# A nanobody against a barstar-domain protein

The target, a barstar (barnase inhibitor) domain-containing protein from a Betaproteobacteria bacterium: MIITTASVESGISAEALAPRLREHRKSGVFRTVVVPPALETAVRDAGLAFIAVDAGAARTKSQFLGLLGRTLSFPSWFGRNWDALEDCLTDASWMPEPGLVIRVEGFHTYAQTDPDGFAILLDIFKTSAEYWRGEGKAFWVLFVGAPAADLELPVLIV

The starting nanobody: QVQLVESGGGLVQAGGSLRLSCAASGSSIKVRDAGWYRQAPGKERELVAAIKLDGRTDYADSVKGRFTISRDNAKNTVYLQMNSLKPEDTAVYYCNFDIRERVGDGRTDGYYWGKGTPVTVSS

Predicted starting complex, target first:
């Protein structure tokens, strides 16, 4: 038995992970403790778009929504409210074909500062994933880091 | 404000078919889960078919293989295709939508029921 601190979730190869990412019916909102090193290669191999969100400096709802709007390339009319976020995330003209992976890091500060808002954010991502599963497109959101007390998300498993 | 418009009911001979539809209209609404229920005279309202936002379906045992629920998310519309109808299917059919009217501060979700559409299957 060989155990290293760097490899608990990082032993997954792109060849093992890419087929999992193509299973659009099983896409959704997940957590990981660390980013699998093969993630970006696997996303590319699966034919999906990849977007990395670093939320470390976002402390407020407005900062977090502004960051998402810029990073996810929402239209300039994006109003930085929860209704607008759900509208943009379920917009066919925005959604990459055949799907995408969003990796979110550094969310702990916002989640602590505005736990009710963070719960709304998670519900919007989950609803968006349900919507795209029904439309046959992969919608993966991966929250990276130690779990918060109120973060009830499945761990991504191959 | 949300309005539900049901259509497609009526009188049909046993062995025939009907297609029910239920459309939700309103500003800035999202239909999530939906279903069709029915209530025959003297009986409790019962689930006939359900469809989740992600497309998964569930059916009452009495209608499996004969009825098909489907949805068109762009139109906020849910359908019930009823084939091989039997006199026992006679009931008032109600659509039920779980609708999100608002997201964000003051988040609003609600259950909405259609007014009901009568279906009569004669022998």
């Amino acid at each position: 038995m060989i155990i290293t601190t760097a490899s608990v979730e990082s032993g997954i190869s792109a060849e093992a992970l890419a087929p999992r990412l193509r299973e659009h019916r099983k896409s959704g909102v997940f957590r990981t403790v660390v980013v699998p090193p093969a993630l970006e290669t696997a996303v590319r191999d699966a034919g999906l778009a990849f977007i990395a969100v670093d939320a470390g400096a976002a402390r407020t709802k407005s900062q977090f929504l502004g960051l998402l709007g810029r990073t996810l390339s929402f239209p300039s009319w994006f109003g930085r409210n929860w209704d607008a976020l759900e509208d943009c995330l379920t917009d066919a003209s925005w959604m990459p074909e055949p799907g995408l992976v969003i990796r979110v890091e550094g969310f702990h500060t916002y989640a602590q500062t505005d736990p009710d808002g963070f719960a709304i954010l998670l519900d919007i991502f989950k609803t968006s994933a349900e919507y795209w599963r029904g439309e046959g497109k992969a919608f993966w959101v991966l929250f990276v880091g130690a779990p918060a007390a109120d973060l009830e998300l499945p761990v991504l498993i191959v | 404000q949300v309005q539900l418009v049901e259509s497609g009911g009526g009188l049909v001979q046993a062995g025939g078919s009907l297609r029910l539809s239920c459309a939700a209209s309103g500003s800035s609404i999202k239909v999530r889960d939906a279903g069709w229920y029915r209530q025959a005279p003297g009986k409790e309202r019962e689930l006939v078919a359900a469809i989740k936002l992600d497309g998964r379906t569930d059916y009452a045992d009495s209608v499996k293989g004969r009825f098909t629920i489907s949805r068109d998310n762009a139109k906020n519309t849910v359908y019930l295709q009823m084939n091989s109808l039997k006199p026992e299917d006679t009931a008032v059919y109600y659509c039920n939508f779980d609708i999100r009217e608002r997201v964000g501060d003051g988040r609003t979700d609600g259950y909405y029921w259609g007014k009901g559409t009568p279906v009569t299957v004669s022998s």

The site is mostly helical and strongly acidic. It runs from target K61, N81 and W82, across D83, E86, D87 and D123, to E130, Y131, R133 and E135. The nanobody's CDR3 covers the W82 end, CDR1 the middle, and CDR2 and framework N73 the far end. Numbering is sequential along each chain and follows no antibody scheme.

Every structure and effect on binding here is computed, not measured. Each candidate is compared with the template, the best design so far, and mutations always refer to the nanobody.

## The three loops on the acidic face

The summary for R32K/L53F/R56I/R102G is a large predicted setback. In the template, binder R32 bonds to target T127 and E130, binder L53 rests against target E130 and Y131, and binder R102 pairs with target D83. Binder R56 only grazes the target. The candidate has no reliable placement, and with all three loops altered, no single mutation can be blamed.

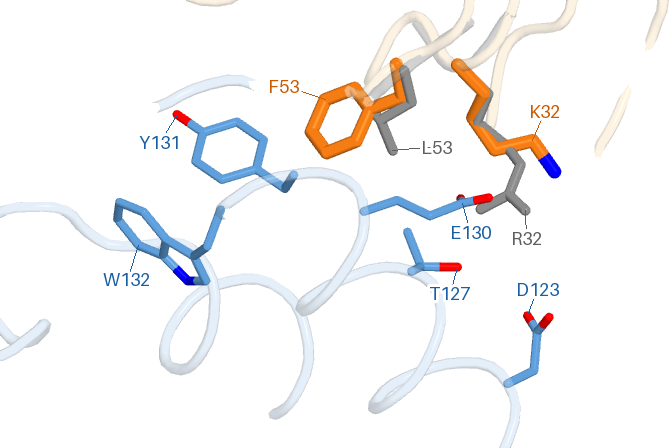
L53F and R32K laid onto the template's pose near target T127, E130 and Y131, with old side chains gray, new ones orange and target residues blue. Each close-up shows one of several predicted models, with close polar atoms joined by dashes; a bond that most other predictions lack is treated as absent in the text.

R102P/G104S behaves in the model as a badly compromised binder, with no dependable pose. Proline removes the charge that binder R102 offers target D83, while serine adds a side chain where binder G104 skims target W82, D83 and I120. Both also restrict the backbone, so CDR3 may lose its shape along with a salt bridge.

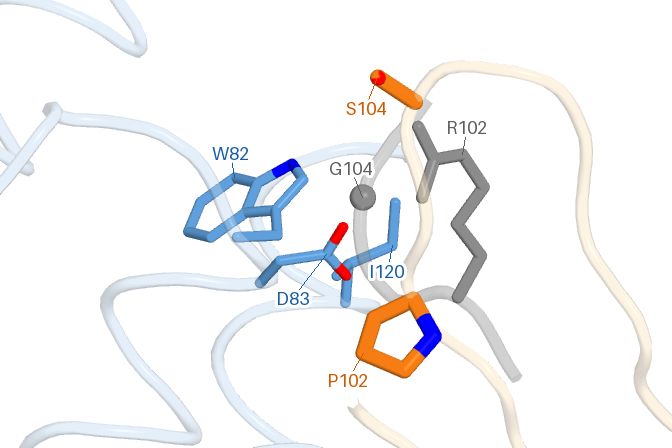
R102P and G104S laid onto the template's pose beside target W82, D83 and I120.

R32K/E101L/V103S/T108S seems, by prediction, to hurt binding severely. Binder V103 sits against target W82, D83 and I124, and serine offers less nonpolar surface there. Lysine also shortens the reach of binder R32, while binder E101 and T108 have no stable partners to lose. The complex is too uncertain to show which change matters.

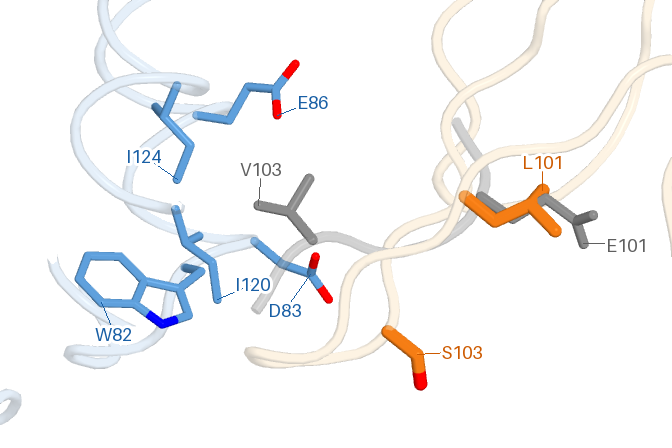
V103S and E101L laid onto the template's pose near target W82, D83 and I124.

Next to the template, D54A/R107K is predicted to bind far worse. Both mutations touch salt bridges, binder D54 with target R133 and binder R107 with target D123. Alanine cannot make the first, and lysine keeps the charge for the second but lacks arginine's broad hydrogen-bonding head. No trustworthy pose emerges to separate these explanations.

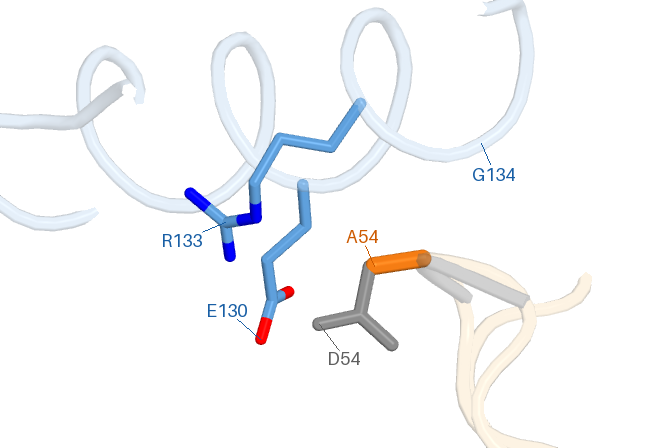
D54A laid onto the template's pose beside target E130, R133 and G134.

## The CDR1 and CDR2 flank

Computed against the template, K30Y/G55N is strongly negative for binding. Binder K30 pairs with target D87 and hydrogen-bonds to target T90, whereas binder G55 just brushes target G134. The candidate finds no settled position, plausibly because a bulky, neutral ring replaces a cation among acids, though the asparagine may contribute.

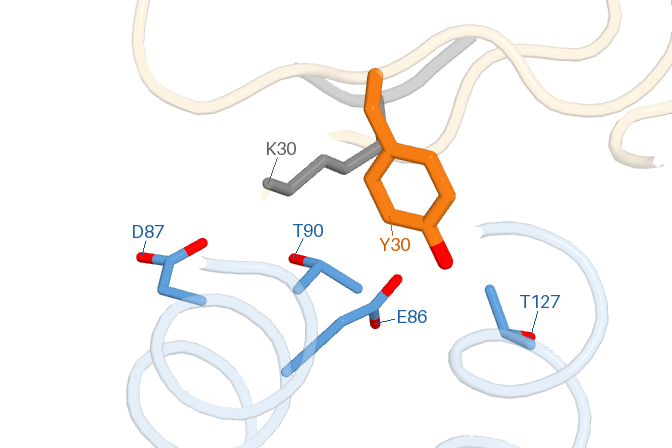
K30Y laid onto the template's pose near target E86, D87 and T90.

The summary for K30R/G55R is a predicted improvement. Binder R30 keeps the hydrogen bond to target T90, lies against that residue, and trades target D87 for E86 as its ionic partner. Binder R55 reaches the backbone of target G134 and forms a salt bridge with target E135. Long cations appear to suit both spots.

Elsewhere, binder R102 gains target E86, but binder R32 loses its bridge to target E130 and binder R100 its bond to target T127. Binder D33 and D54 also come close to the like charge of target E130. The pair, with its credit undivided, becomes the template.

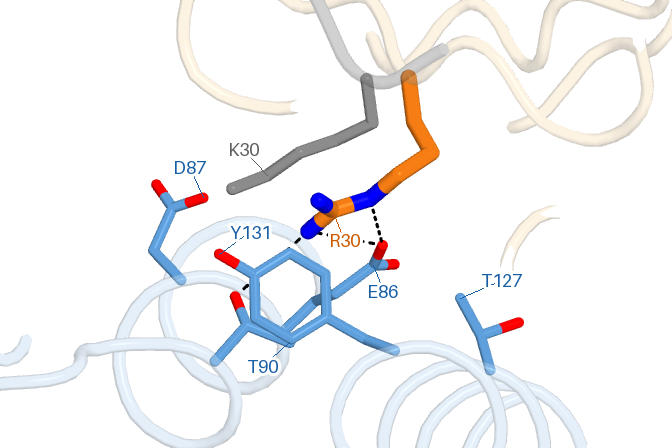
K30R beside target E86, D87 and T90.

## The CDR3 tip and the middle of the site

V103D/G104D behaves as an improved binder in the model. By now binder V103 makes only glancing contact with target D83, and aspartate does the same. Binder G104 offers a backbone bond to target D83, whereas D104 pairs with target K61, nestles against target N81 and W82, and bonds to the W82 backbone. An acid plausibly fits because this corner presents a positive charge.

Binder D105 gives up those K61 and W82 backbone contacts, so this is partly a handover. Meanwhile binder S28 gains a bond to target D83, and binder R32 recovers target E130. Both mutations are carried forward.

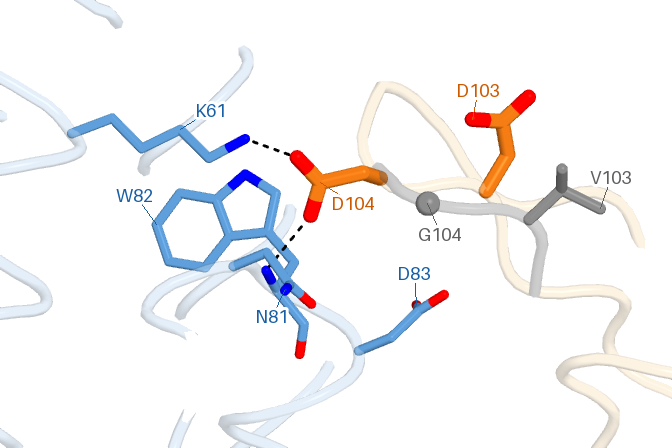
G104D and V103D near target K61, N81, W82 and D83.

R32K/T108S seems to hurt predicted binding. Binder R32 bonds to target T127 and E130, and lysine holds neither steadily. Binder position 108 has no lasting contact as either residue. Binder D104 also slips off target W82, and binder R107 loses target D83, despite small gains nearby. These combined losses may explain the drop, and the template stays.

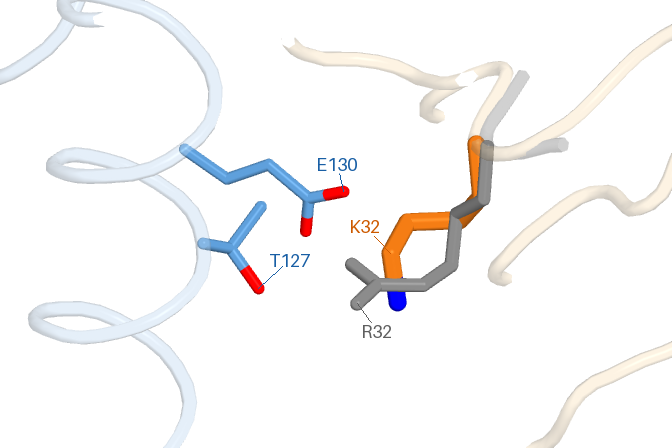
R32K beside target T127 and E130.

Next to the template, S28N/R56D is expected to bind about equally well. Asparagine preserves the hydrogen bond from binder position 28 to target D83, and binder position 56 has no steady partner with either charge. Binder D104 adds a backbone bond to target D83 and binder D105 regains target K61, without clear benefit. The pair is not adopted.

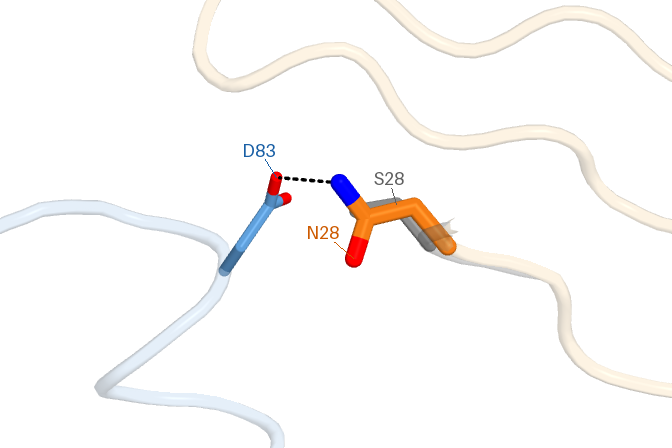
S28N beside target D83.

Computed against the template, S28N/D54G/D104G/G106Q is strongly negative for binding, and its placement is unreliable. The glycines remove the acids that pair with target R133 and K61, and glutamine adds bulk where binder G106 grazes target I120. Since S28N was just tolerated, the other mutations are likelier causes.

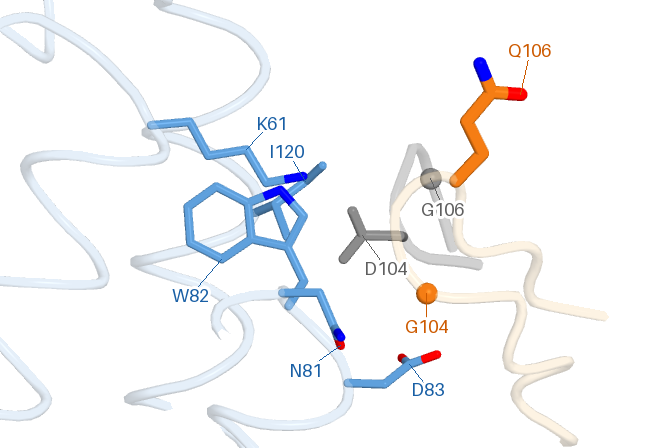
D104G and G106Q near target K61, N81, W82 and I120.

## The CDR2 edge and the charged contacts across the face

The summary for L53I/R55G is a large predicted setback. Isoleucine branches closer to the backbone than binder L53 and may fit differently against target E130 and Y131. Glycine removes the side chain that holds target G134 and E135. The new contacts show only a poor substitute for evidence here: the starting design managed with G55, so its return need not be the whole cause.

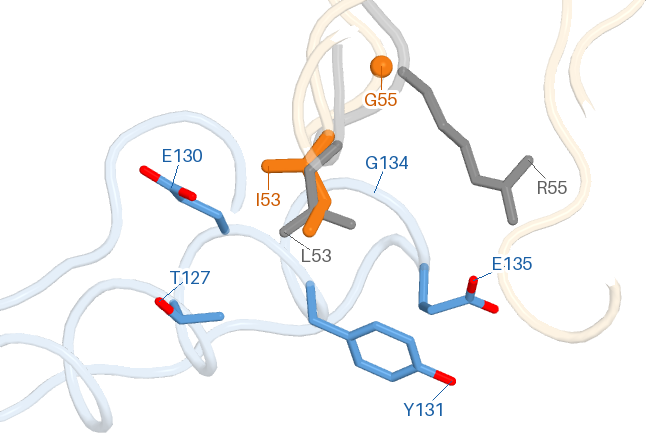
L53I and R55G near target E130, Y131, G134 and E135.

R32Q/D54E/R100K/D104F behaves as a severely compromised binder in the model. Glutamine removes the charge facing target E130, and phenylalanine the charge facing target K61. The other two mutations keep their charges but alter the reach toward target R133 and D123. With so many ion pairs disturbed and no credible pose, the cause stays unresolved.

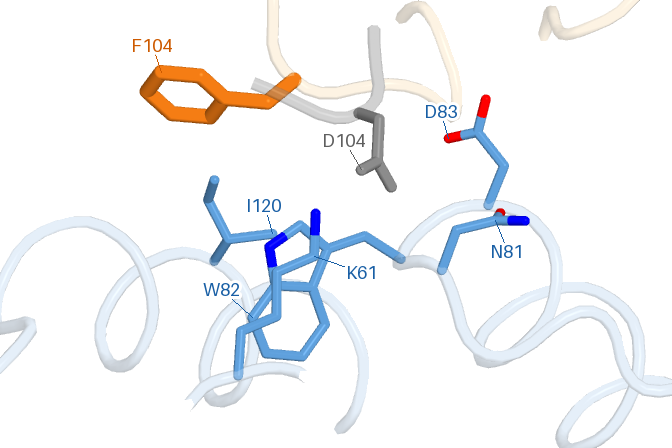
D104F laid onto the template's pose near target K61, N81 and W82.

S28N/R32K/E101L/Y111H seems to help predicted binding. Binder N28 keeps the bond to target D83, K32 only skims the target T127 and E130 that arginine held, and binder positions 101 and 111 lack steady contacts before and after. Binder R30 settles against target E86, and binder R102 and D104 add contacts with target D83, although D104 lies less closely on target W82.

The mutated residues' own contacts do not explain the gain. Removing binder E101 may help by lowering negative charge near an acidic face, but nothing isolates it. Evidently R32 is dispensable in this combination. All four mutations enter the template.

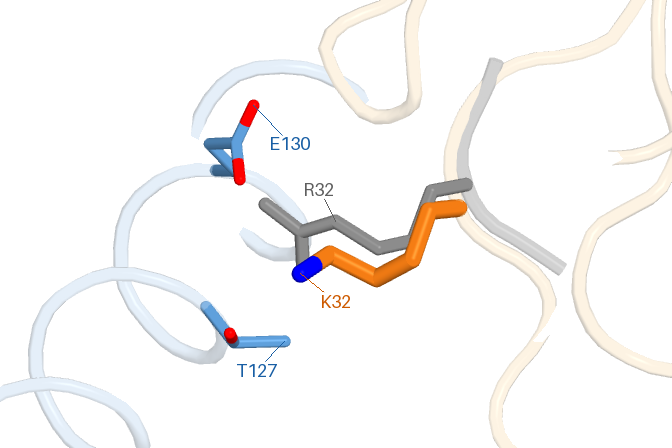
R32K near target T127 and E130.

Next to the new template, N28G/L53Q/R102K/R107I is predicted to bind far worse, with no reliable pose. Binder R107 bridges target D83, E86 and D123 while lying along target I120 and I124, and isoleucine could supply only the nonpolar part. Lysine may span target E86 and D87 less well than binder R102. Glycine also drops a bond to target D83, and glutamine puts a polar group against target Y131.

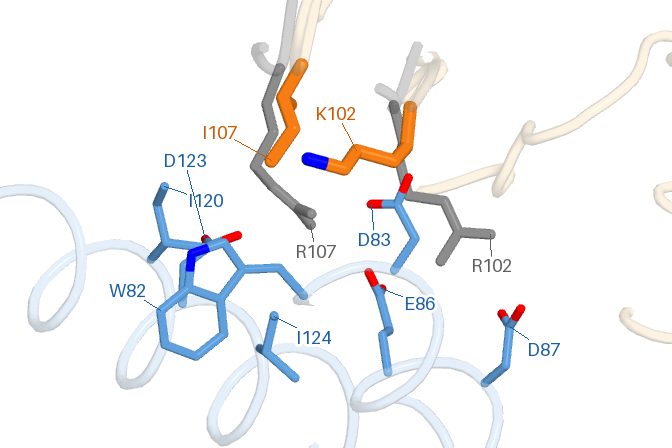
R102K and R107I laid onto the template's pose near target D83, E86, D87 and D123.

Computed against the template, R55S/R100Y/D105F/R107K is strongly negative for binding. The first three mutations remove the charges paired with target E135, D123 and K61, respectively. Lysine at binder position 107 is probably less able than arginine to engage several acids at once. The model cannot place this candidate with confidence, so the blame is shared.

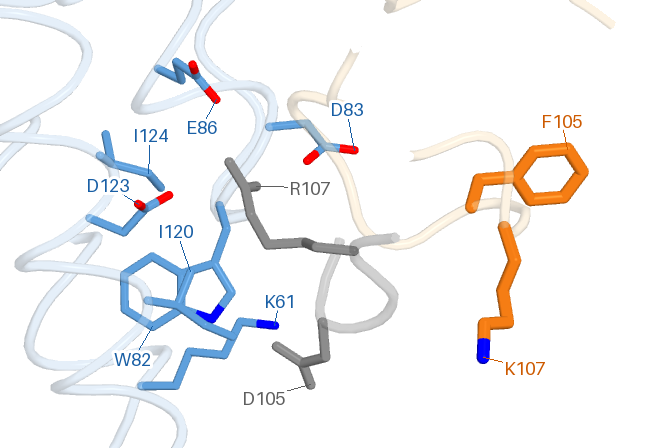
R107K and D105F laid onto the template's pose near target K61, D83, E86 and D123.

The summary for R30A/R55M is a large predicted setback. Alanine only grazes target E86, losing the salt bridge there and the hydrogen bond to target T90. Methionine still lies against target G134, but cannot bond to its backbone as arginine does or pair with target E135. This suggests that the charged ends of these two arginines matter, at least jointly.

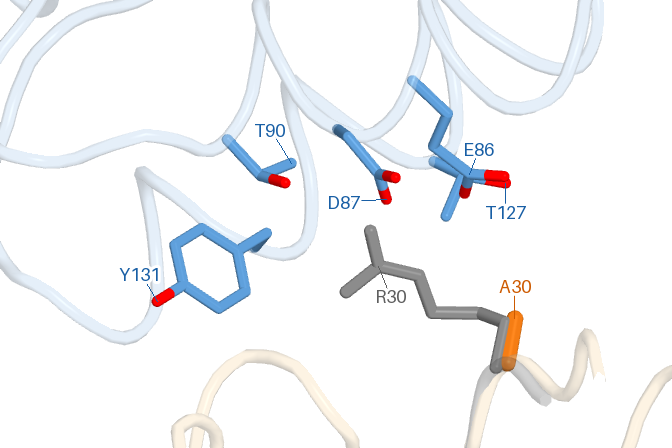
R30A beside target E86, D87 and T90.

## The whole interface

The best design carries S28N/K30R/R32K/G55R/E101L/V103D/G104D/Y111H. It is predicted to bind far better than the start, through a confidently modelled interface.

Its sequence: QVQLVESGGGLVQAGGSLRLSCAASGSNIRVKDAGWYRQAPGKERELVAAIKLDRRTDYADSVKGRFTISRDNAKNTVYLQMNSLKPEDTAVYYCNFDIRLRDDDGRTDGHYWGKGTPVTVSS

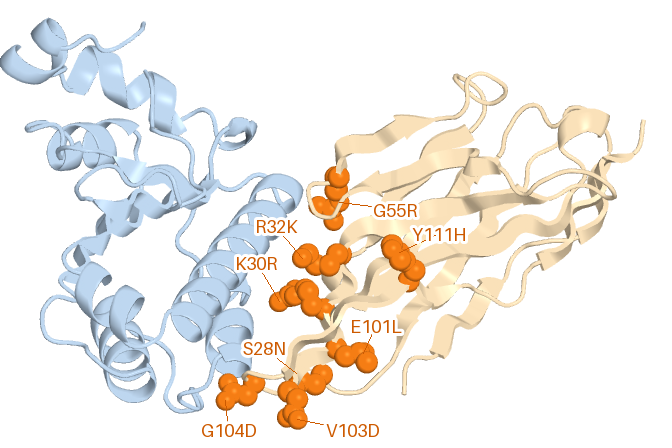
The final complex, with the target pale blue, the nanobody pale orange and side chains that differ from the start as orange spheres.

The predictions favor arginines across the target's acidic center: binder R30 toward target E86 and T90, binder R100 toward target D123, binder R102 toward target E86 and D87, and binder R107 between target D83, E86 and D123. Binder position 28 accepts serine or asparagine as a hydrogen-bond partner for target D83.

The edges call for a mix. Binder D104 and D105 meet target K61 and W82, while binder D54 meets target R133. Binder R55 reaches target G134 and E135, and binder L53 and N73 cover target Y131. Binder positions 32, 56, 101, 103 and 111 look more permissive, depending on their neighbors.

The predictions argue against neutralizing the main ion pairs, replacing L53, or assuming that lysine can stand in for the CDR3 arginines. Because every candidate combines mutations, these are preferences inferred from groups of changes.